# Antibody replacements at the surface of an EthD family reductase

The target was an EthD family reductase from Alphaproteobacteria: MTEQTGPTIVYVSYQGTPETHFDREYYVTQHIPLLTRSWQPHGLESAAAFFRAVDEPGTIAICELRFRDADALTAAMAAPETQAVMADVAQFTAIKPMRVRAAAM

The starting antibody Fv, with its heavy (H:) and light (L:) chains each numbered sequentially: VH: QVQLVESGGGVVQPGRSLRLSCAASGFTFSEYPMHWVRQAPGKGLEWVAVMSANGDITDYVDSVKGRFTISRDNSKNTLYLQMNRLRAEDTAVYYCARPPGSSGSSSEESKIKNAAVWGQGTTVTVSS VL: DIQMTQSPSSLSASVGDRVTITCRASQGLVGYVGWYQQKPGKAPKRLIYATSNLVSGVPSRFSGSGSGTEFTLTISSVQPEDFVTYYCLQRFLGRWTFGGGTKVEIK

Here is the predicted structure of the unmutated complex.
């Protein structure tokens, strides 16, 4: 019997080079507030975004999403608002985001 | 250097069509969403349309829906606006615009490449 | 849909005056604006991004503030080159909504 409970953490990352387009201003001021407003009713607890500190190939941006539990994540992904959140990515980058569900150490 | 150059404007009668072009250089055009913005004589700025980098997503201001079509050819680094059934109220200077890019460097060249970029505009006059 | 109401539509000022321009958004969905300057016959130039951050190379006499639905551009001491038109801009879901503009004229 599984007794694992607690928050579900998802990392959303964008991979590229220093020359790859990523509108950092739009992401922080428009996209993160949009996803926060869209998913808070469905159990999103926090969203934290970070940009790479150095100008090298690899991860350009990463966002840590914390949901109340796995059911909350499932509900958020099925919510009617989610289509708009996913479509908004095209406004700040052509990169397809990578999502990784994480387990705490 | 990052540059946008619009062309294709002119004087036409109501009901006619025009196709505007915006030639892009100095950046990786295929990675950017692109916009059209217009300004009627003596009036303010009005956003017209957007197209995503790969062309899958578009949106338009309500007054031009069904009449204007935004398109792009990434192999030619060119954005287009097909304007059909033109009306007098479509008279304006039409600008293409690129949103800001990512900023990872403090060099002068990087700042120029990452800035928001507007073209010089092309004038469309619709009059009988 | 977001509407941006910019006021005043025009104002008169003397060199050295403090000038204040206001934008009000019809909804608080975004909470940030940009500010643009436009000289006659030229494309707009961005002054302020994300409400309060100066674009590199923009003089420090320009400042922005605000939150929620109300935003302000201030010119602390107007210079001769500042007698032009200003617009606020809000971006949301890929759409750009401009304020109606403010023409700053020499008194």

All structures and outcomes here were computed rather than measured, so real binding may differ.

## CDR-H1 and the surrounding loops

The first candidate, H:Glu31Leu/H:Tyr32Asn/L:Tyr32Leu, was predicted to be severely damaging. In the starting design, which served as the baseline, H:Glu31 hydrogen-bonded to the backbone of target His21, H:Tyr32 rested against that histidine, and L:Tyr32 lay against target Thr29. The candidate could not be placed reliably on the target. Losing two aromatic rings and a polar group may have cost too much, but their effects were not separated.

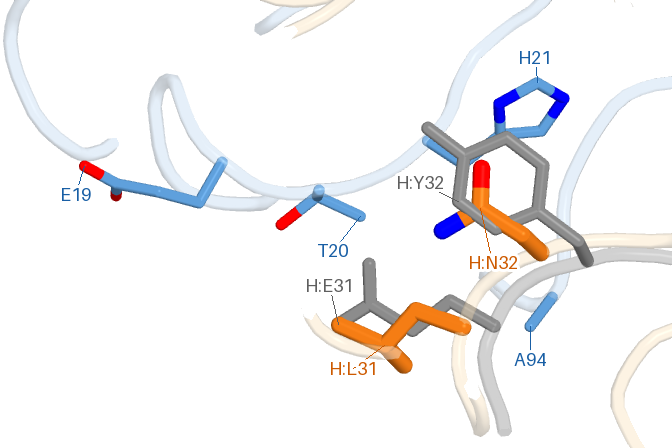
H:Glu31Leu/H:Tyr32Asn, with old side chains in gray, new ones in orange, and target Glu19, Thr20, His21 and Ala94 in blue. Throughout, dashed lines are the polar contacts of just the one model drawn; a bond that most other predictions lack is treated as absent in the text.

H:Pro100Ser, in CDR-H3, ranked lower than the baseline. The proline had only grazed target His21, Asp23 and Glu25, yet serine left the binding mode uncertain. Proline restricts backbone motion, so its value may have lain in shaping the loop.

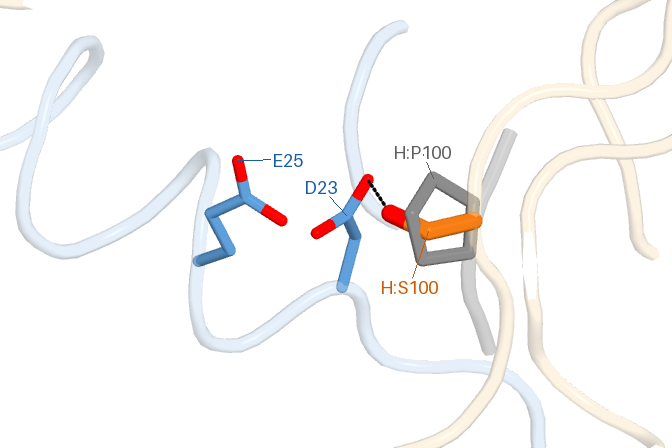
H:Pro100Ser beside target Asp23 and Glu25.

With H:Glu31Gln/H:Pro100Ser/L:Leu93Phe, predicted affinity fell sharply. L:Leu93 in CDR-L3 had nestled against target Leu34 while its backbone hydrogen-bonded to target Tyr26. Phenylalanine may have crowded this spot, adding to the cost of losing the proline, but no dependable complex emerged to show it.

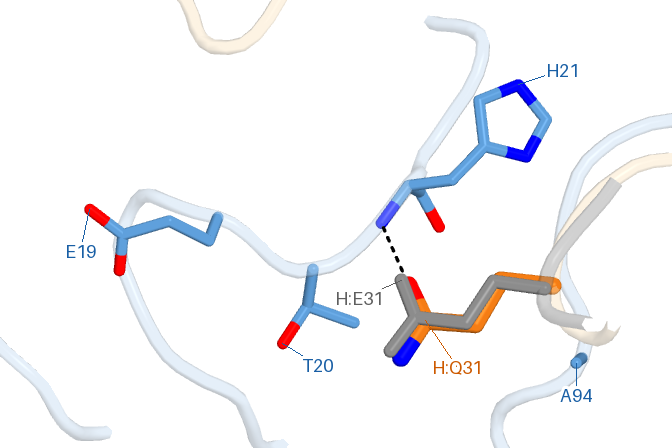
H:Glu31Gln near target Glu19, Thr20, His21 and Ala94.

H:Glu31Ser/H:Pro33Glu/L:Leu93Ala was predicted to be very harmful. It shortened the side chains that met target His21 and Leu34, and put a charge where H:Pro33 had leaned on target Gln91. Lost packing was a plausible cause, although the new arrangement was too uncertain to interpret.

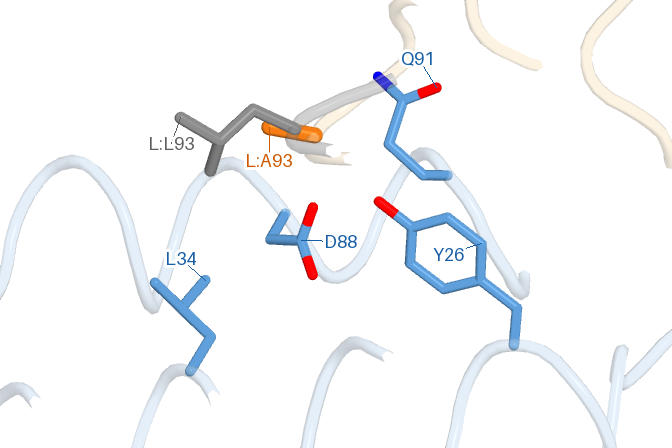
L:Leu93Ala laid onto the earlier design's pose, with target Tyr26, Leu34, Asp88 and Gln91.

H:Glu31Gln alone was predicted to boost binding and became the baseline. Both residues hydrogen-bonded to the backbone of target His21, so the contacts did not explain the gain. Glutamine keeps the reach of glutamate without its charge, which may have suited a target stretch carrying Glu19, Asp23 and Glu25. The earlier triple replacement had masked this benefit.

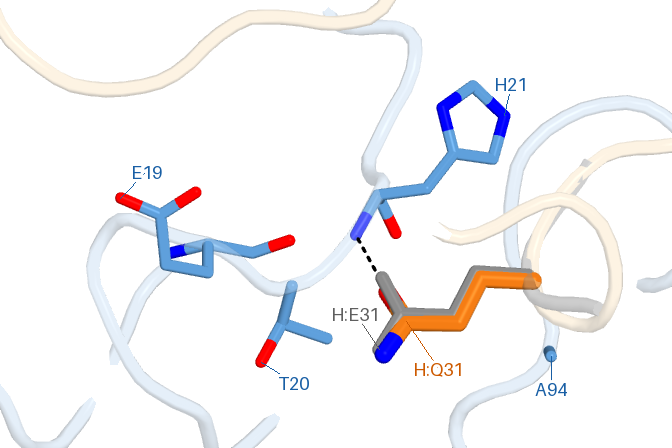
H:Glu31Gln with target Glu19, Thr20, His21 and Ala94.

## CDR-H3 and the light chain near target Arg37

H:Ser102Gly/H:Ser106Lys/L:Phe92His ranked higher, and all three replacements were carried forward. H:Ser102 had only brushed target Thr20, Phe22 and Arg24 in the baseline, whereas glycine restored a backbone-to-backbone hydrogen bond with Phe22 seen in the starting design. Neither residue at H:106 held a lasting contact, and both rings at L:92 merely skimmed target Tyr26, Gln30 and Arg37. Glycine's flexibility may have helped the backbones meet, but no candidate isolated it.

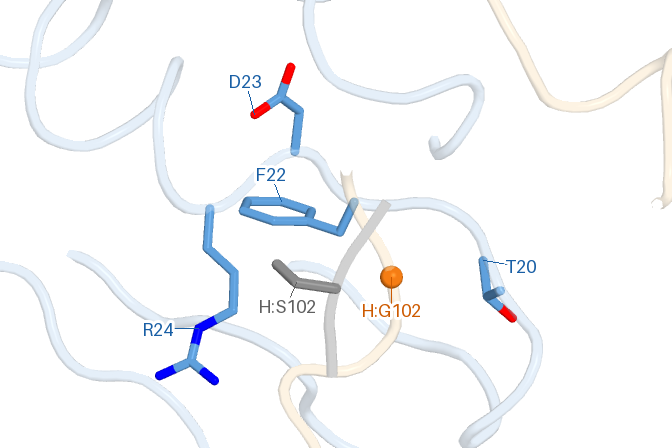
H:Ser102Gly among target Thr20, Phe22, Asp23 and Arg24.

L:His92Tyr was predicted to be harmless, though no better, and histidine stayed. Tyrosine turned a glancing contact with target Arg37 into a hydrogen bond. Such a bond can bring little net gain when both partners must give up water to form it.

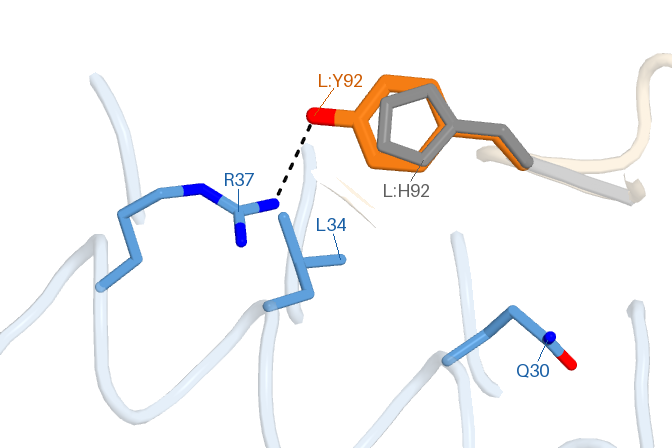
L:His92Tyr beside target Gln30, Leu34 and Arg37.

L:Leu29Gln, in CDR-L1, left predicted affinity about level and was not kept. Leucine had pressed against target Arg37 and hydrogen-bonded to it through its own backbone. Glutamine retained only the bond, suggesting that the packing contributed little.

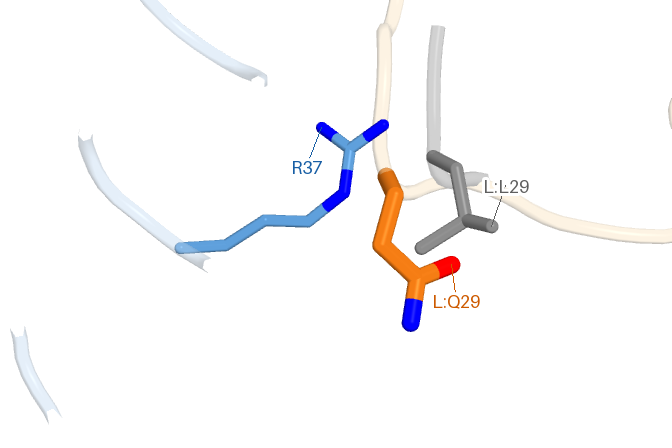
L:Leu29Gln next to target Arg37.

H:Gln31Glu/L:Leu29Ile/L:His92Phe was predicted to diminish binding. The contacts offered little explanation: glutamate kept the bond to target His21 and added packing against Thr20, isoleucine preserved both interactions with target Arg37, and phenylalanine remained as peripheral as histidine. The decline agreed with the earlier preference for glutamine at H:31, though the other replacements may have contributed.

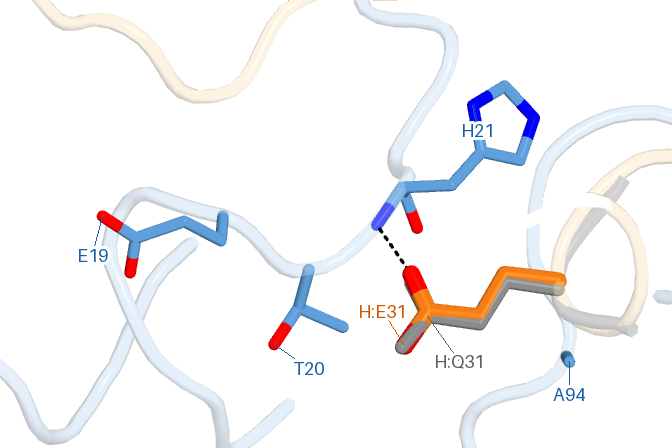
H:Gln31Glu near target Glu19, Thr20, His21 and Ala94.

## Along CDR-H3 and the acidic patch

Predicted affinity fell steeply with H:Pro100Glu/H:Ser103Gln/L:Arg91Gly. L:Arg91 had formed salt bridges with target Asp23 and Glu25 and lain against Tyr26, while H:Ser103 had touched target Pro18 and hydrogen-bonded to its backbone. No trustworthy complex was obtained. Removing the positive charge while placing a negative one at H:100, near the same two acids, probably spoiled the electrostatic match.

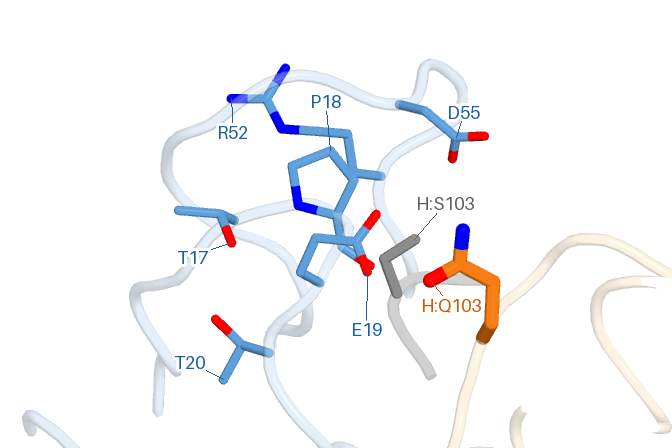
H:Ser103Gln with target Thr17, Pro18, Glu19, Thr20, Arg52 and Asp55.

H:Ser103Gly was predicted to be tolerated, with no gain, so serine remained. The contacts with target Pro18 gave way to a main-chain hydrogen bond with target Thr20, and H:Lys106 settled against target Arg24. The loop apparently traded one set of interactions for another of similar worth.

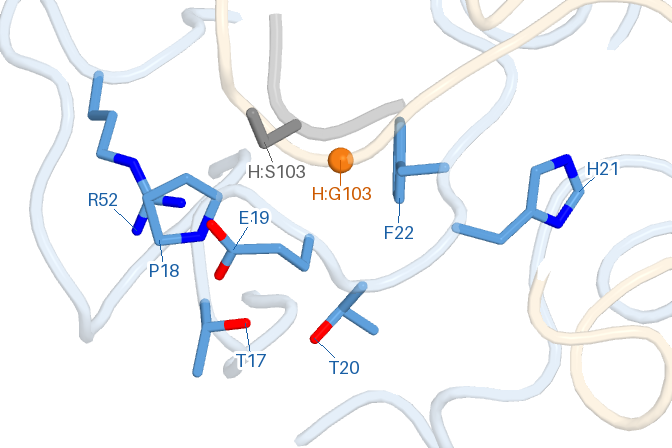
H:Ser103Gly beside target Thr17 through Phe22 and Arg52.

H:Ser52Ile/H:Gly102Trp/H:Gly104Gln ranked far lower. Each larger side chain found a partner. H:Ile52 in CDR-H2 firmed up a faint contact with target Ala90, and H:Trp102 lay against target Arg24. H:Gln104 packed along target Arg52, Ala53 and Val54 and bonded to the Arg52 backbone, where glycine had only grazed Arg24 and Asp55.

However, the hydrogen bonds from H:102 to target Phe22 and from H:Ser103 to target Pro18 disappeared. So did the packing of H:Pro33 and H:Ile57 against target Gln91 and Ala87, respectively. The added bulk seemed to have shifted the heavy chain, making new contacts at the expense of established ones.

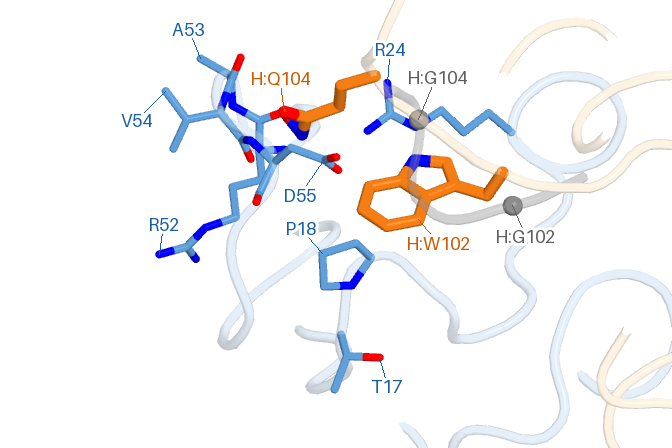
H:Gly102Trp/H:Gly104Gln with target Thr17, Pro18, Arg24 and Arg52 through Asp55.

H:Gly104Ser ranked about level with the baseline and was not adopted. Serine hydrogen-bonded to target Asp55, which glycine had scarcely reached. A small polar side chain appeared to fit, although its bond may only have repaid the loss of water or backbone freedom.

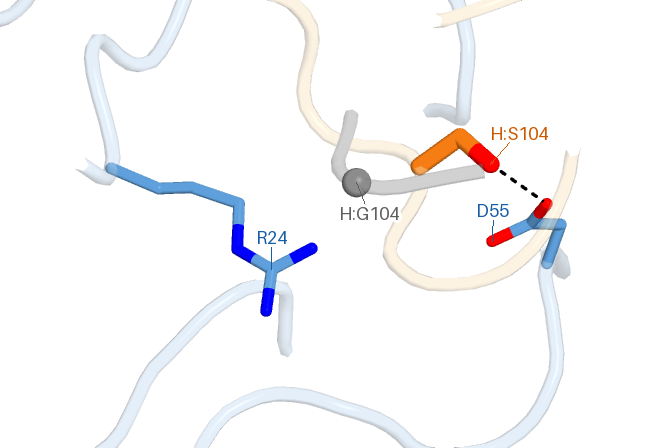
H:Gly104Ser near target Arg24 and Asp55.

H:Ala115Asp was predicted to be advantageous and entered the baseline. Neither residue, near the end of CDR-H3, made persistent contact with the target, so the contacts left the gain unexplained. An indirect effect on the shape of the loop was one possibility.

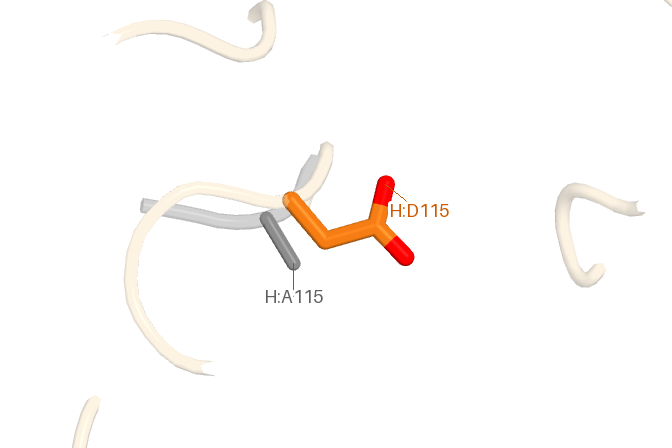
H:Ala115Asp, with no target residue close enough to be drawn.

## The loops facing target His21 to Tyr26

H:Gln31Asp was predicted to be harmful. Glutamine had reached the backbone of target His21 with its side chain, whereas aspartate bonded to His21 through its own backbone. Shorter reach may have mattered, but both acids had now ranked below glutamine, suggesting that negative charge was unfavorable here.

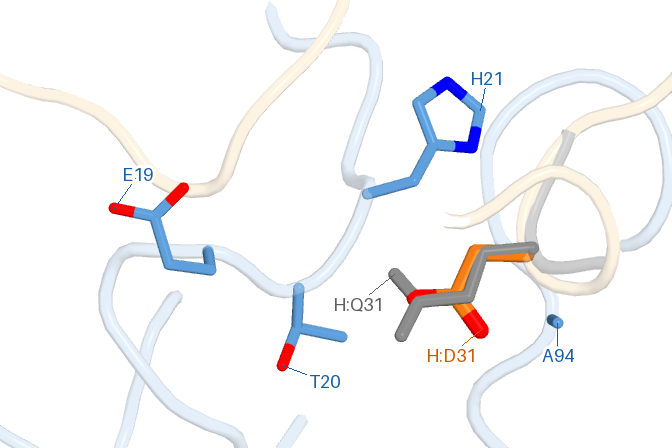
H:Gln31Asp beside target Glu19, Thr20, His21 and Ala94.

With L:Arg91His, predicted affinity fell. Histidine still lay against target Tyr26 and also met Gln30, but the salt bridges to target Asp23 and Glu25 vanished, as did the backbone bond from L:Leu93 to Tyr26. Being shorter and mostly uncharged, histidine was probably a poor substitute between two carboxylates.

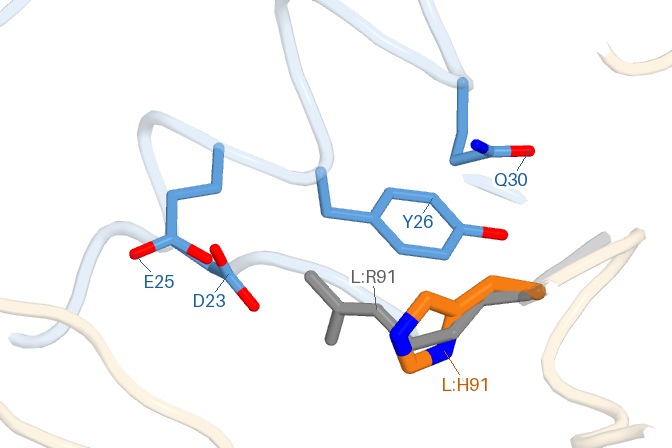
L:Arg91His among target Asp23, Glu25, Tyr26 and Gln30.

H:Gln31Ser/H:Tyr32Ser/H:Gly102Ile was predicted to diminish binding greatly. The serines maintained the hydrogen bond and packing at target His21, and isoleucine kept the backbone bond to target Phe22. Elsewhere, H:Ile57 gained contact with target Ala90 while H:Pro33 lost target Gln91. These modest shifts did not fully explain so large a drop, although serine presumably covered less of His21 than tyrosine had.

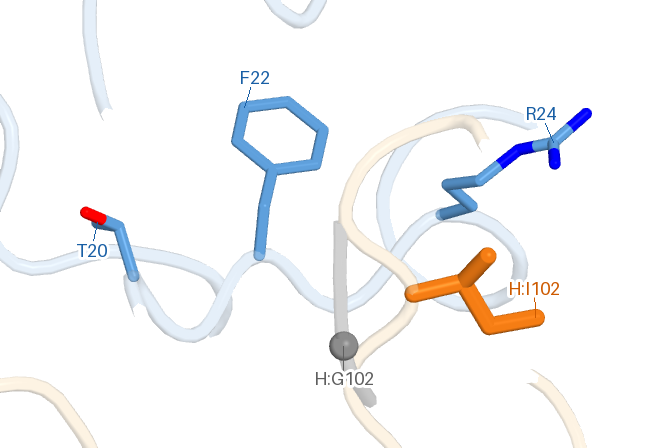
H:Gly102Ile near target Thr20, Phe22 and Arg24.

## The whole interface

The best design carried H:Glu31Gln/H:Ser102Gly/H:Ser106Lys/H:Ala115Asp/L:Phe92His. It ranked far higher than the start, and its interface was modelled with confidence.

Its sequence: VH: QVQLVESGGGVVQPGRSLRLSCAASGFTFSQYPMHWVRQAPGKGLEWVAVMSANGDITDYVDSVKGRFTISRDNSKNTLYLQMNRLRAEDTAVYYCARPPGGSGSKSEESKIKNDAVWGQGTTVTVSS VL: DIQMTQSPSSLSASVGDRVTITCRASQGLVGYVGWYQQKPGKAPKRLIYATSNLVSGVPSRFSGSGSGTEFTLTISSVQPEDFVTYYCLQRHLGRWTFGGGTKVEIK

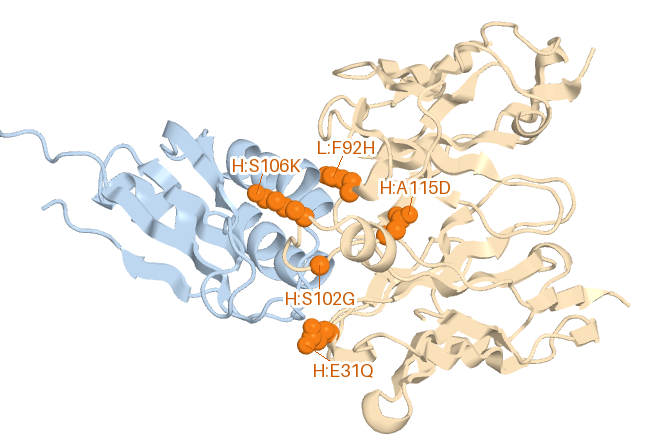
The final complex, with the target pale blue, the binder pale orange, and side chains that differ from the start as orange spheres.

The predictions favored positive charge opposite the target's acidic patch. L:Arg91 bridged Asp23 and Glu25, and the unvaried framework residues L:Arg46 and L:Tyr49 also engaged Glu25. Nearby, the backbones of L:Leu93 and L:Gly94 held target Tyr26, while L:Leu93 and L:Tyr32 covered target Leu34 and Thr29. Positions L:29 and L:92, near target Arg37, were more permissive.

On the heavy chain, the predictions favored neutral glutamine at H:31, proline at H:100, and small residues from H:101 to H:105, which let CDR-H3 hydrogen-bond to the target's Thr17 to Phe22 loop and to Asp55. Aspartate was preferred at H:115 despite having no steady contact. H:Tyr32, H:Pro33 and H:Ile57 supplied packing, though none was tested alone.

The predictions argued against acids at H:31 and against giving up H:Pro100 or L:Arg91. From combined replacements only, they also disfavored bulk at H:102 and H:104 and trimming the side chains that already packed against the target.